# Reading an antibody interface on a VapC toxin

The target is a VapC family toxin from a type II toxin-antitoxin system of *Gracilinema caldarium*, possibly a single domain of that protein.

Target sequence: MIIVLDASAGIEIGLGRENSQRYRETLEKATKIITSDLYKAEVTNVLWKYVKEKLLNKDEALQRLQYCLNLIDEFIDIADNNYESLIESIR

The site is largely helical, with adjoining strands and loops. It combines a hydrophobic stretch around target Trp48, Leu62 and Leu65 with a polar patch around target Lys32, Asn70 and Asp73.

Starting antibody Fv: VH: QVQLQQSGAELVKPGASVKLSCTPSGFSSKRVKIQWVKQRPEQGLEWIGRINISNGNTKYDPKFQGKATITADTSSNTAYLQLSSLTSEDTAVYYCASADPLQYTGPALDYWGQGTTVTVSS VL: DIEMTQSPSSLGVSVGEKVTMSCKSSQNLNYGDFDVAYVAWYQQKPGQSPKLLIYWAFLRASGVPDRFTGTGSGTDFTLTISSVKAEDLAVYYCQQKQNDSLTFGAGTKLELK

Computed backbone of the complex, before any changes:
Amino acid sequence: MIIVLDASAGIEIGLGRENSQRYRETLEKATKIITSDLYKAEVTNVLWKYVKEKLLNKDEALQRLQYCLNLIDEFIDIADNNYESLIESIR
Amino acid sequence: QVQLQQSGAELVKPGASVKLSCTPSGFSSKRVKIQWVKQRPEQGLEWIGRINISNGNTKYDPKFQGKATITADTSSNTAYLQLSSLTSEDTAVYYCASADPLQYTGPALDYWGQGTTVTVSS
Amino acid sequence: DIEMTQSPSSLGVSVGEKVTMSCKSSQNLNYGDFDVAYVAWYQQKPGQSPKLLIYWAFLRASGVPDRFTGTGSGTDFTLTISSVKAEDLAVYYCQQKQNDSLTFGAGTKLELK
Repeated sequence: MIIVLDASAGIEIGLGRENSQRYRETLEKATKIITSDLYKAEVTNVLWKYVKEKLLNKDEALQRLQYCLNLIDEFIDIADNNYESLIESIR
Repeated sequence: QVQLQQSGAELVKPGASVKLSCTPSGFSSKRVKIQWVKQRPEQGLEWIGRINISNGNTKYDPKFQGKATITADTSSNTAYLQLSSLTSEDTAVYYCASADPLQYTGPALDYWGQGTTVTVSS
Repeated sequence: DIEMTQSPSSLGVSVGEKVTMSCKSSQNLNYGDFDVAYVAWYQQKPGQSPKLLIYWAFLRASGVPDRFTGTGSGTDFTLTISSVKAEDLAVYYCQQKQNDSLTFGAGTKLELK
């Protein structure tokens, strides 16, 4: 099973939020976890917003970022038309 | 305690193949990604590729496609590096390295195996 | 492909000296809108496995002395040793990670004058 993991789900897992365990259980069933090449920037921006709001310090945000990035097996170039076709074929 | 245990030294003939192993232990997740790194005598570090042991997903540096094959056995929790058509250029130490993907405080690649020396000689 | 260029290739130093070594990437390594880049520095002594010193460009790994400082973002990264000790004589490698691919620099060898 190939799973598409977006930034919001990655953040839910990376911050240990309420749904984190359910998402992790689903990810353990995957043969491959993919996302767009925008995932890294989107997750980074959310975590640094938490730093600016003083909900995380910089060290914590970087550690959470590393965790979010480690969830992904493959980043797909969003400018590549194959990404949209791949996502439609999985759904 | 997190560890990466590598297989022992190999002395092999040109043209042969060799298969090296790396067994992680003490990690908090079965989604451990094992990186393979080559270091020739008196040379720098070259990334070969990596594997996620739990699902077998791999990625290679293009320079090693056709030379290296990375596999895993989930039942033994072991990653393998196979090198084919060996030449003197393959004489090197081969490291496996990793980080725990579920530890918030773990830095990337802070766990390294001891290295496996492969010597290709006639 | 992202290339990591280290300079100098070797550096002669005296104990107690401040040293600085450079690592430059062929591409901007920042993630998102902030100066956040995944660059790591490793120390390798003869006959030993590499040891992680710095990750995320500036964070020290556990047990790394505070005389080691990483700085930089974008394309330019620096490792500084504020006061070299004899035990710091090693080869130092920078490393980037983008799209789950790794690239090491060629290394900077630190040796006694």

Antibody residues are labelled heavy or light, and numbering runs sequentially along each chain. All structures and binding outcomes here are computed predictions, with none measured. Each variant is built on the running best and compared with it, beginning with the starting design.

## 1. Light Tyr31 to Asn and light Phe34 to Val

This variant is expected to be a much weaker binder. Both original rings belong to CDR-L1: light Tyr31 lies against target Lys40, Thr44 and Leu69, and light Phe34 against target Asn45, Trp48 and Lys52. The variant cannot be placed reliably. Smaller side chains probably cover this surface poorly, though either mutation could be responsible.

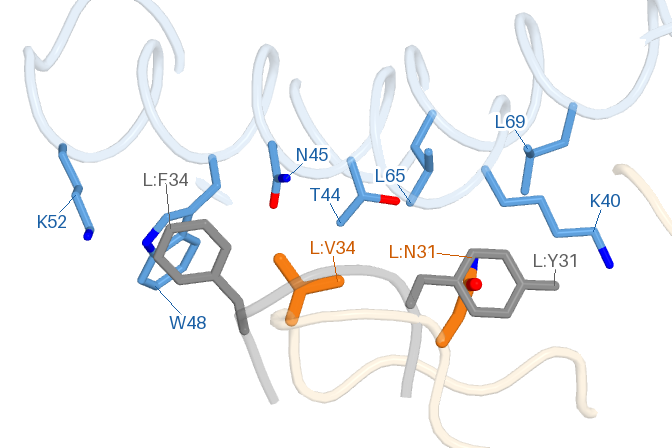
Light Tyr31 to Asn and Phe34 to Val near target Lys40, Thr44 and Trp48, with old side chains gray, new ones orange and target residues blue. Here and below, any dashes link polar atoms that lie close in one sampled model; the text counts only contacts that most of the models share.

## 2. Heavy Arg31 to Lys

Predicted affinity stays about the same. In CDR-H1, the arginine forms a salt bridge with target Asp73 and touches target Glu28 and Ile33. Lysine keeps the charge but finds no lasting partner. Contacts gained elsewhere, such as heavy Tyr104 with target Gln63, may compensate. The running best keeps arginine.

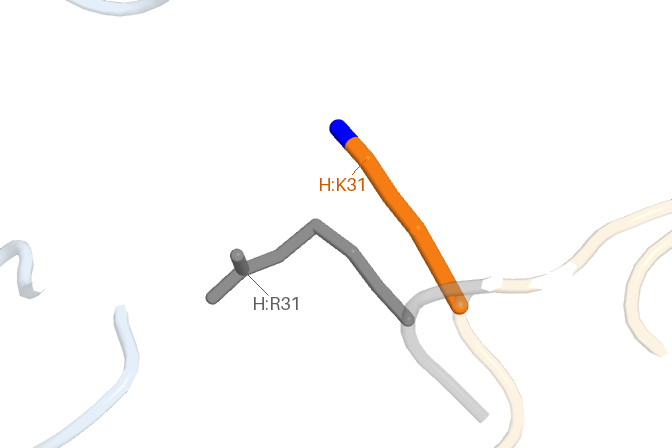
Heavy Arg31 to Lys, with the old binder laid onto the new pose and no target residue close enough to draw.

## 3. Heavy Tyr104 to Arg and light Leu59 to Phe

The pair is predicted to be harmless, with no clear gain. Heavy Tyr104, in CDR-H3, rests on target Arg64 and Tyr67, whereas arginine only grazes target Gln66. In CDR-L2, light Phe59 meets target Asp59 and Leu62 just as leucine does. The tyrosine's contacts seem dispensable at this stage, and neither mutation is kept.

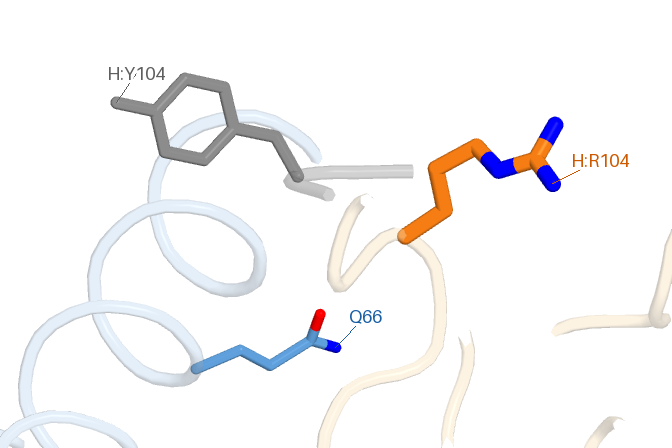
Heavy Tyr104 to Arg beside target Gln66, with the old binder laid onto the new pose.

## 4. Light Tyr31 to Asn and light Phe34 to Tyr

Together these are predicted to impair binding severely. No dependable pose emerges, although light position 34 retains a ring that could cover target Trp48. Suspicion falls on the mutation shared with variant 1, which removes light Tyr31 from target Lys40 and Thr44, but the added hydroxyl may also matter.

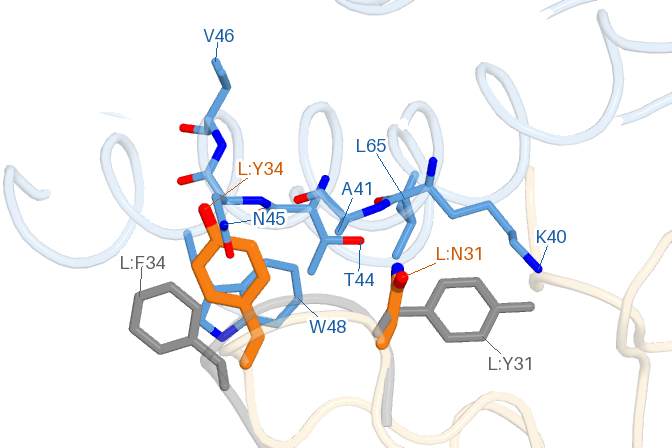
Light Tyr31 to Asn and Phe34 to Tyr near target Lys40, Thr44 and Trp48, with the variant laid onto the earlier design's pose.

## 5. Light Tyr55 to His

This mutation is computed to be neutral. The framework tyrosine only brushes target Gln63, and histidine makes no persistent contact, so little seems to be at stake directly. Neighboring light Trp56 and Phe58 lose some contacts without an evident cost. The starting design remains the running best.

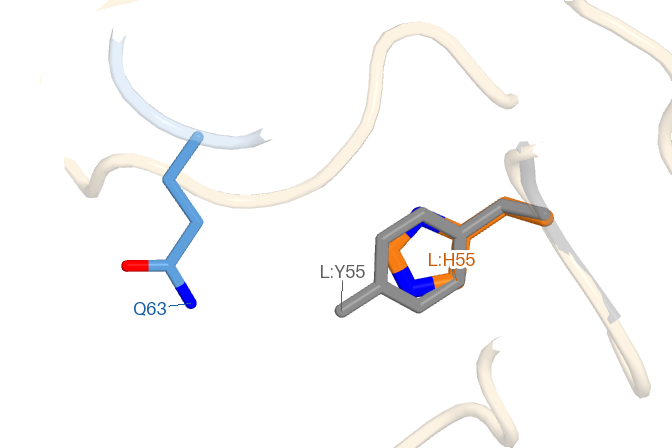
Light Tyr55 to His near target Gln63.

## 6. Heavy Lys33 to Leu and light Val36 to Pro

Predicted affinity decreases. Heavy Lys33 donates a hydrogen bond to the backbone of target Ile72, which leucine's side chain cannot do. Light Val36 sits against target Thr44 and Trp48, and proline could distort its loop. The variant's pose is uncertain, leaving both explanations open.

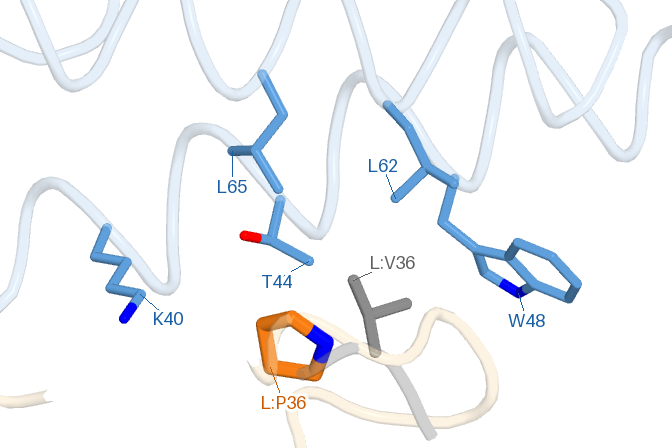
Light Val36 to Pro near target Thr44, Trp48 and Leu62.

## 7. Light Val36 to Glu and light Tyr55 to Asn

This combination is computed to be unfavorable, and it yields no trustworthy pose. Glutamate brings a charge where valine offers a nonpolar surface to target Thr44 and Trp48, a plausible mismatch. Light Tyr55 has little target contact, but replacing a framework ring with asparagine could unsettle the nearby loops.

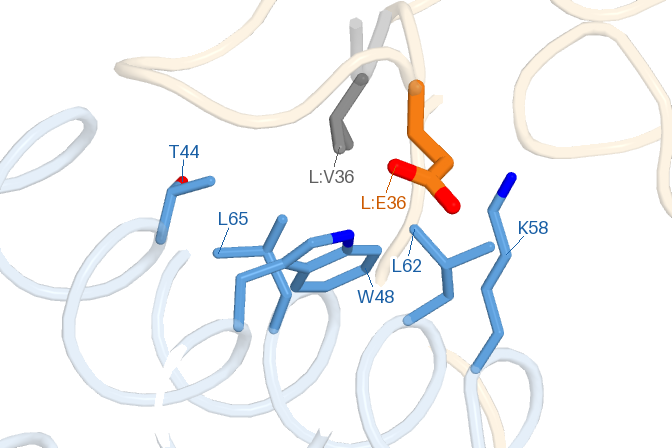
Light Val36 to Glu near target Thr44, Trp48 and Leu62, with the variant laid onto the earlier design's pose.

## 8. Light Tyr31 to Arg and light Asp33 to Gly

A far weaker binder is expected. Arginine would put a positive charge near target Lys40, in place of a well-seated ring. Glycine removes the side chain that hydrogen-bonds to target Asn45 and may loosen CDR-L1. With no reliable pose, these remain inferences.

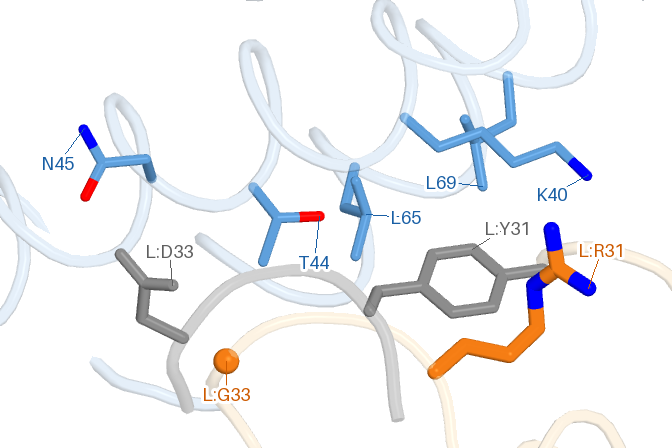
Light Tyr31 to Arg and Asp33 to Gly near target Lys40, Thr44 and Asn45.

## 9. Heavy Lys33 to Arg and heavy Asn57 to Glu

Predicted affinity increases, and this variant becomes the running best. Heavy Arg33 keeps lysine's hydrogen bond to the backbone of target Ile72, adds one to the backbone of target Asn70, and forms a salt bridge with target Asp73. Its broad guanidinium group can serve several acceptors at once.

In CDR-H2, heavy Glu57 trades asparagine's hydrogen bond to the backbone of target Thr31 for a salt bridge with target Lys32, despite the like charge of target Glu74 nearby. Charge pairing probably helps, though neither mutation is tested alone.

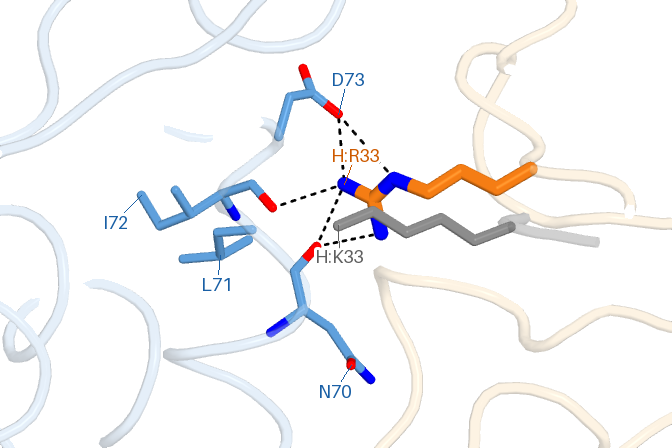
Heavy Lys33 to Arg beside target Asn70, Leu71, Ile72 and Asp73.

## 10. Heavy Pro101 to Lys

The substitution is predicted to be harmful. In CDR-H3, proline rests against target Asn70, while lysine bonds to that residue's backbone and pairs with target Asp73. However, heavy Arg31 and Arg33 lose their hydrogen bonds to the backbone of target Leu71 and Asn70, respectively. Lysine may compete for a patch that is already served, and the loop may miss proline's rigidity.

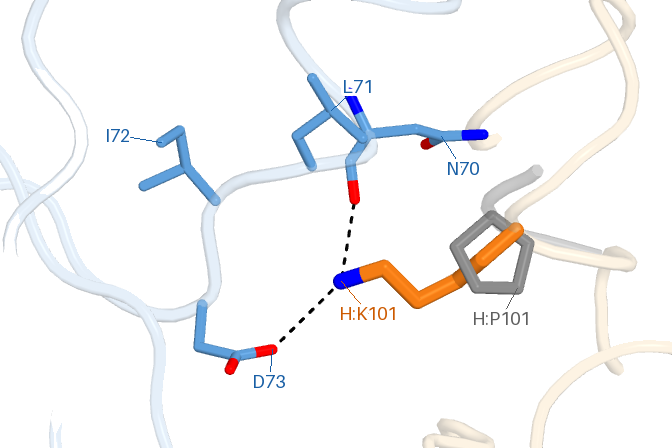
Heavy Pro101 to Lys beside target Asn70 and Asp73.

## 11. Heavy Tyr104 to Leu and light Tyr31 to His

These mutations are predicted to impair binding. Heavy Tyr104 now hydrogen-bonds to target Arg64 while leaning on target Tyr67, and leucine's side chain offers no such bond. Histidine is smaller and more polar than light Tyr31, so it may fit target Lys40 and Leu69 less well. The pose is too uncertain to separate these effects.

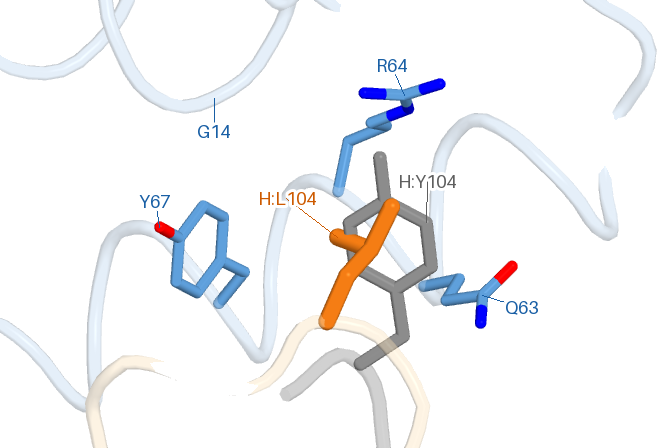
Heavy Tyr104 to Leu near target Gln63, Arg64 and Tyr67.

## 12. Heavy Thr105 to Pro

This variant is expected to be a much stronger binder and becomes the running best. Threonine has no consistent target contact, whereas proline settles against target Gln63. Heavy Leu102 also reaches target Arg24, and heavy Arg31 gains a salt bridge with target Glu28, although heavy Pro101 leaves target Asn70. Proline restricts backbone motion, so it may hold CDR-H3 in a shape that suits the wider interface.

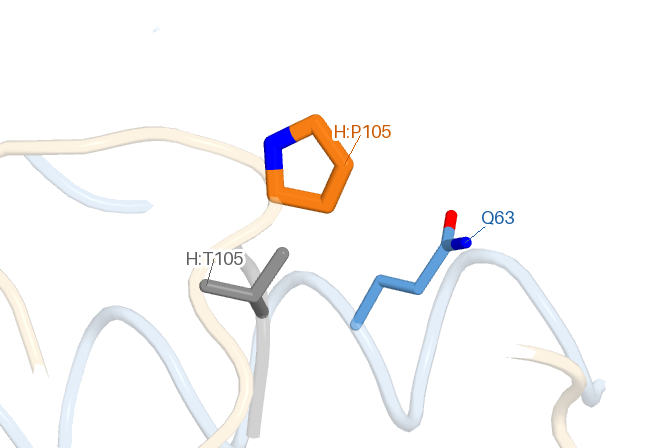
Heavy Thr105 to Pro beside target Gln63, with the old binder laid onto the new pose.

## 13. Light Gly32 to Leu and light Phe34 to Leu

The pair is computed to be favorable and is carried into the running best. Glycine makes no regular contact, but light Leu32 reaches target Lys40 and Thr44. Light Leu34 stays on target Trp48 while giving up phenylalanine's contact with target Thr44, to which light Tyr31 now hydrogen-bonds. The leucines may share this surface better, though their separate contributions are unknown.

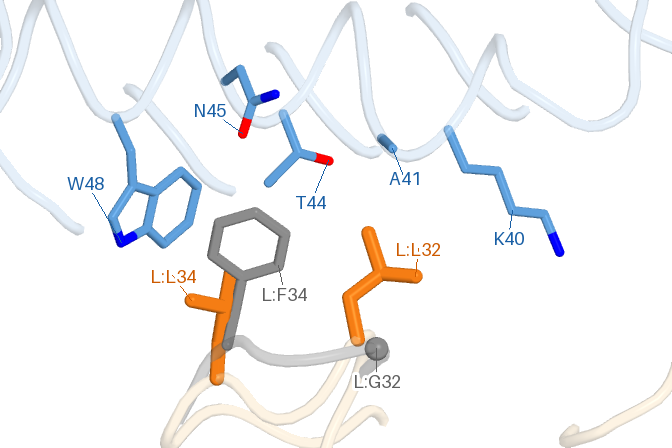
Light Gly32 to Leu and Phe34 to Leu near target Lys40, Thr44 and Trp48.

## 14. Heavy Asp100 to Ala and heavy Leu102 to Ala

Predicted affinity falls. Heavy position 100 only skims target Asn70 with either side chain. Heavy Leu102 touches target Glu28 and uses its backbone to hydrogen-bond with target Arg24 and Tyr67, and alanine retains none of this. Heavy Arg31 also loses its salt bridge with target Glu28. Because alanine has the same backbone groups, the lost bonds suggest that CDR-H3 shifts.

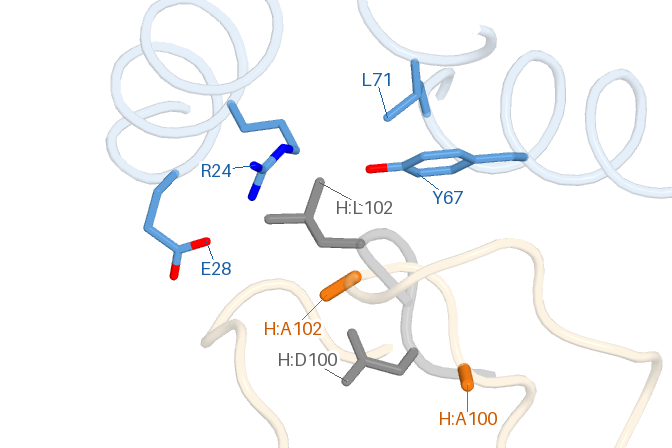
Heavy Asp100 to Ala and Leu102 to Ala near target Arg24, Glu28 and Tyr67.

## 15. Light Trp56 to Asn

This single mutation is predicted to be very harmful. The CDR-L2 tryptophan covers target Leu62 and Leu65 and hydrogen-bonds to target Gln66. With asparagine, the complex has no convincing pose. A small amide can form hydrogen bonds, but probably cannot replace the indole's broad hydrophobic face.

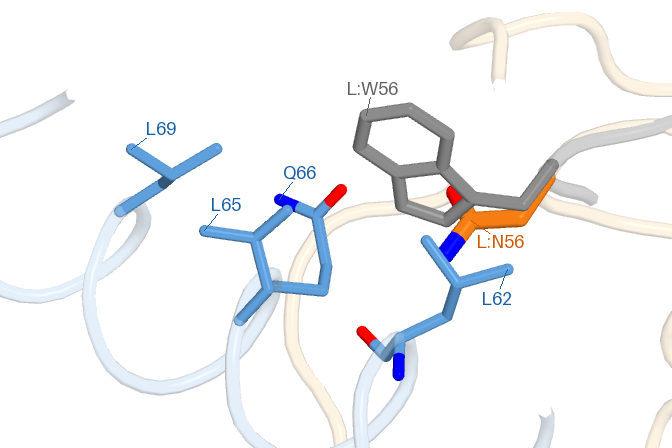
Light Trp56 to Asn near target Leu62, Leu65 and Gln66, with the variant laid onto the earlier design's pose.

## 16. Heavy Asn52 to Phe and heavy Tyr104 to Leu

Predicted affinity decreases sharply. Heavy Phe52 presses against target Asp73 but cannot supply asparagine's hydrogen bond. Heavy Leu104 still touches target Arg64 and Tyr67, yet loses tyrosine's hydrogen bonds to target Gln63 and Arg64. Both mutations leave nonpolar groups beside polar partners, which may explain their joint cost.

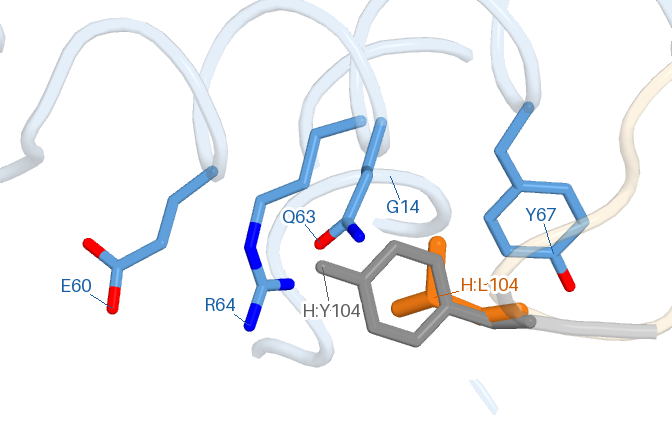
Heavy Tyr104 to Leu near target Gln63, Arg64 and Tyr67.

## What this target wants from a binder

Variant 13 is the overall best, with a confidently modelled interface and far higher predicted affinity than the start. It carries heavy Arg33, Glu57 and Pro105, and light Leu32 and Leu34.

Final sequence: VH: QVQLQQSGAELVKPGASVKLSCTPSGFSSKRVRIQWVKQRPEQGLEWIGRINISNGETKYDPKFQGKATITADTSSNTAYLQLSSLTSEDTAVYYCASADPLQYPGPALDYWGQGTTVTVSS VL: DIEMTQSPSSLGVSVGEKVTMSCKSSQNLNYLDLDVAYVAWYQQKPGQSPKLLIYWAFLRASGVPDRFTGTGSGTDFTLTISSVKAEDLAVYYCQQKQNDSLTFGAGTKLELK

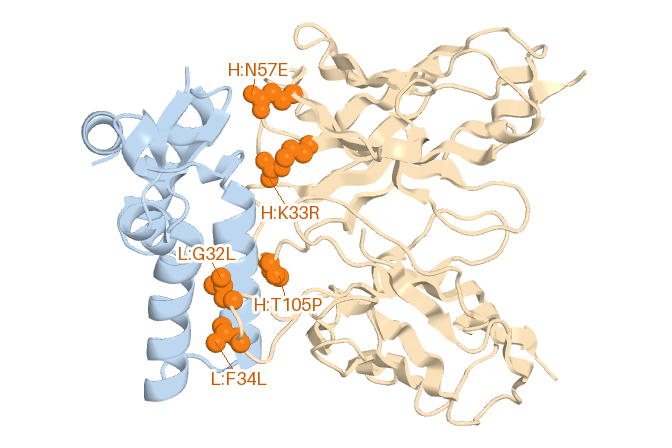
The final complex, with the target pale blue, the binder pale orange and side chains that differ from the start as orange spheres.

On the light chain, the predictions favor hydrophobic coverage. The clearest case is light Trp56 over target Leu62 and Leu65. Light Tyr31 and Leu32 suit target Lys40 and Thr44, while light Leu34 and Val36 suit target Trp48. Every variant replacing light Tyr31 or Val36 is computed to be unfavorable, though each includes another mutation.

On the heavy chain, they favor matched charges and hydrogen bonds: heavy Arg33 and Asn52 at target Asp73, and heavy Glu57 at target Lys32. In CDR-H3, heavy Pro105 brings the largest predicted gain, alongside heavy Pro101, Leu102 and Tyr104, although the tyrosine appears replaceable in the starting design.

The predictions argue against shrinking light Trp56, putting nonpolar groups in place of the hydrogen-bond donors around target Asp73, or crowding that patch with lysine at heavy position 101.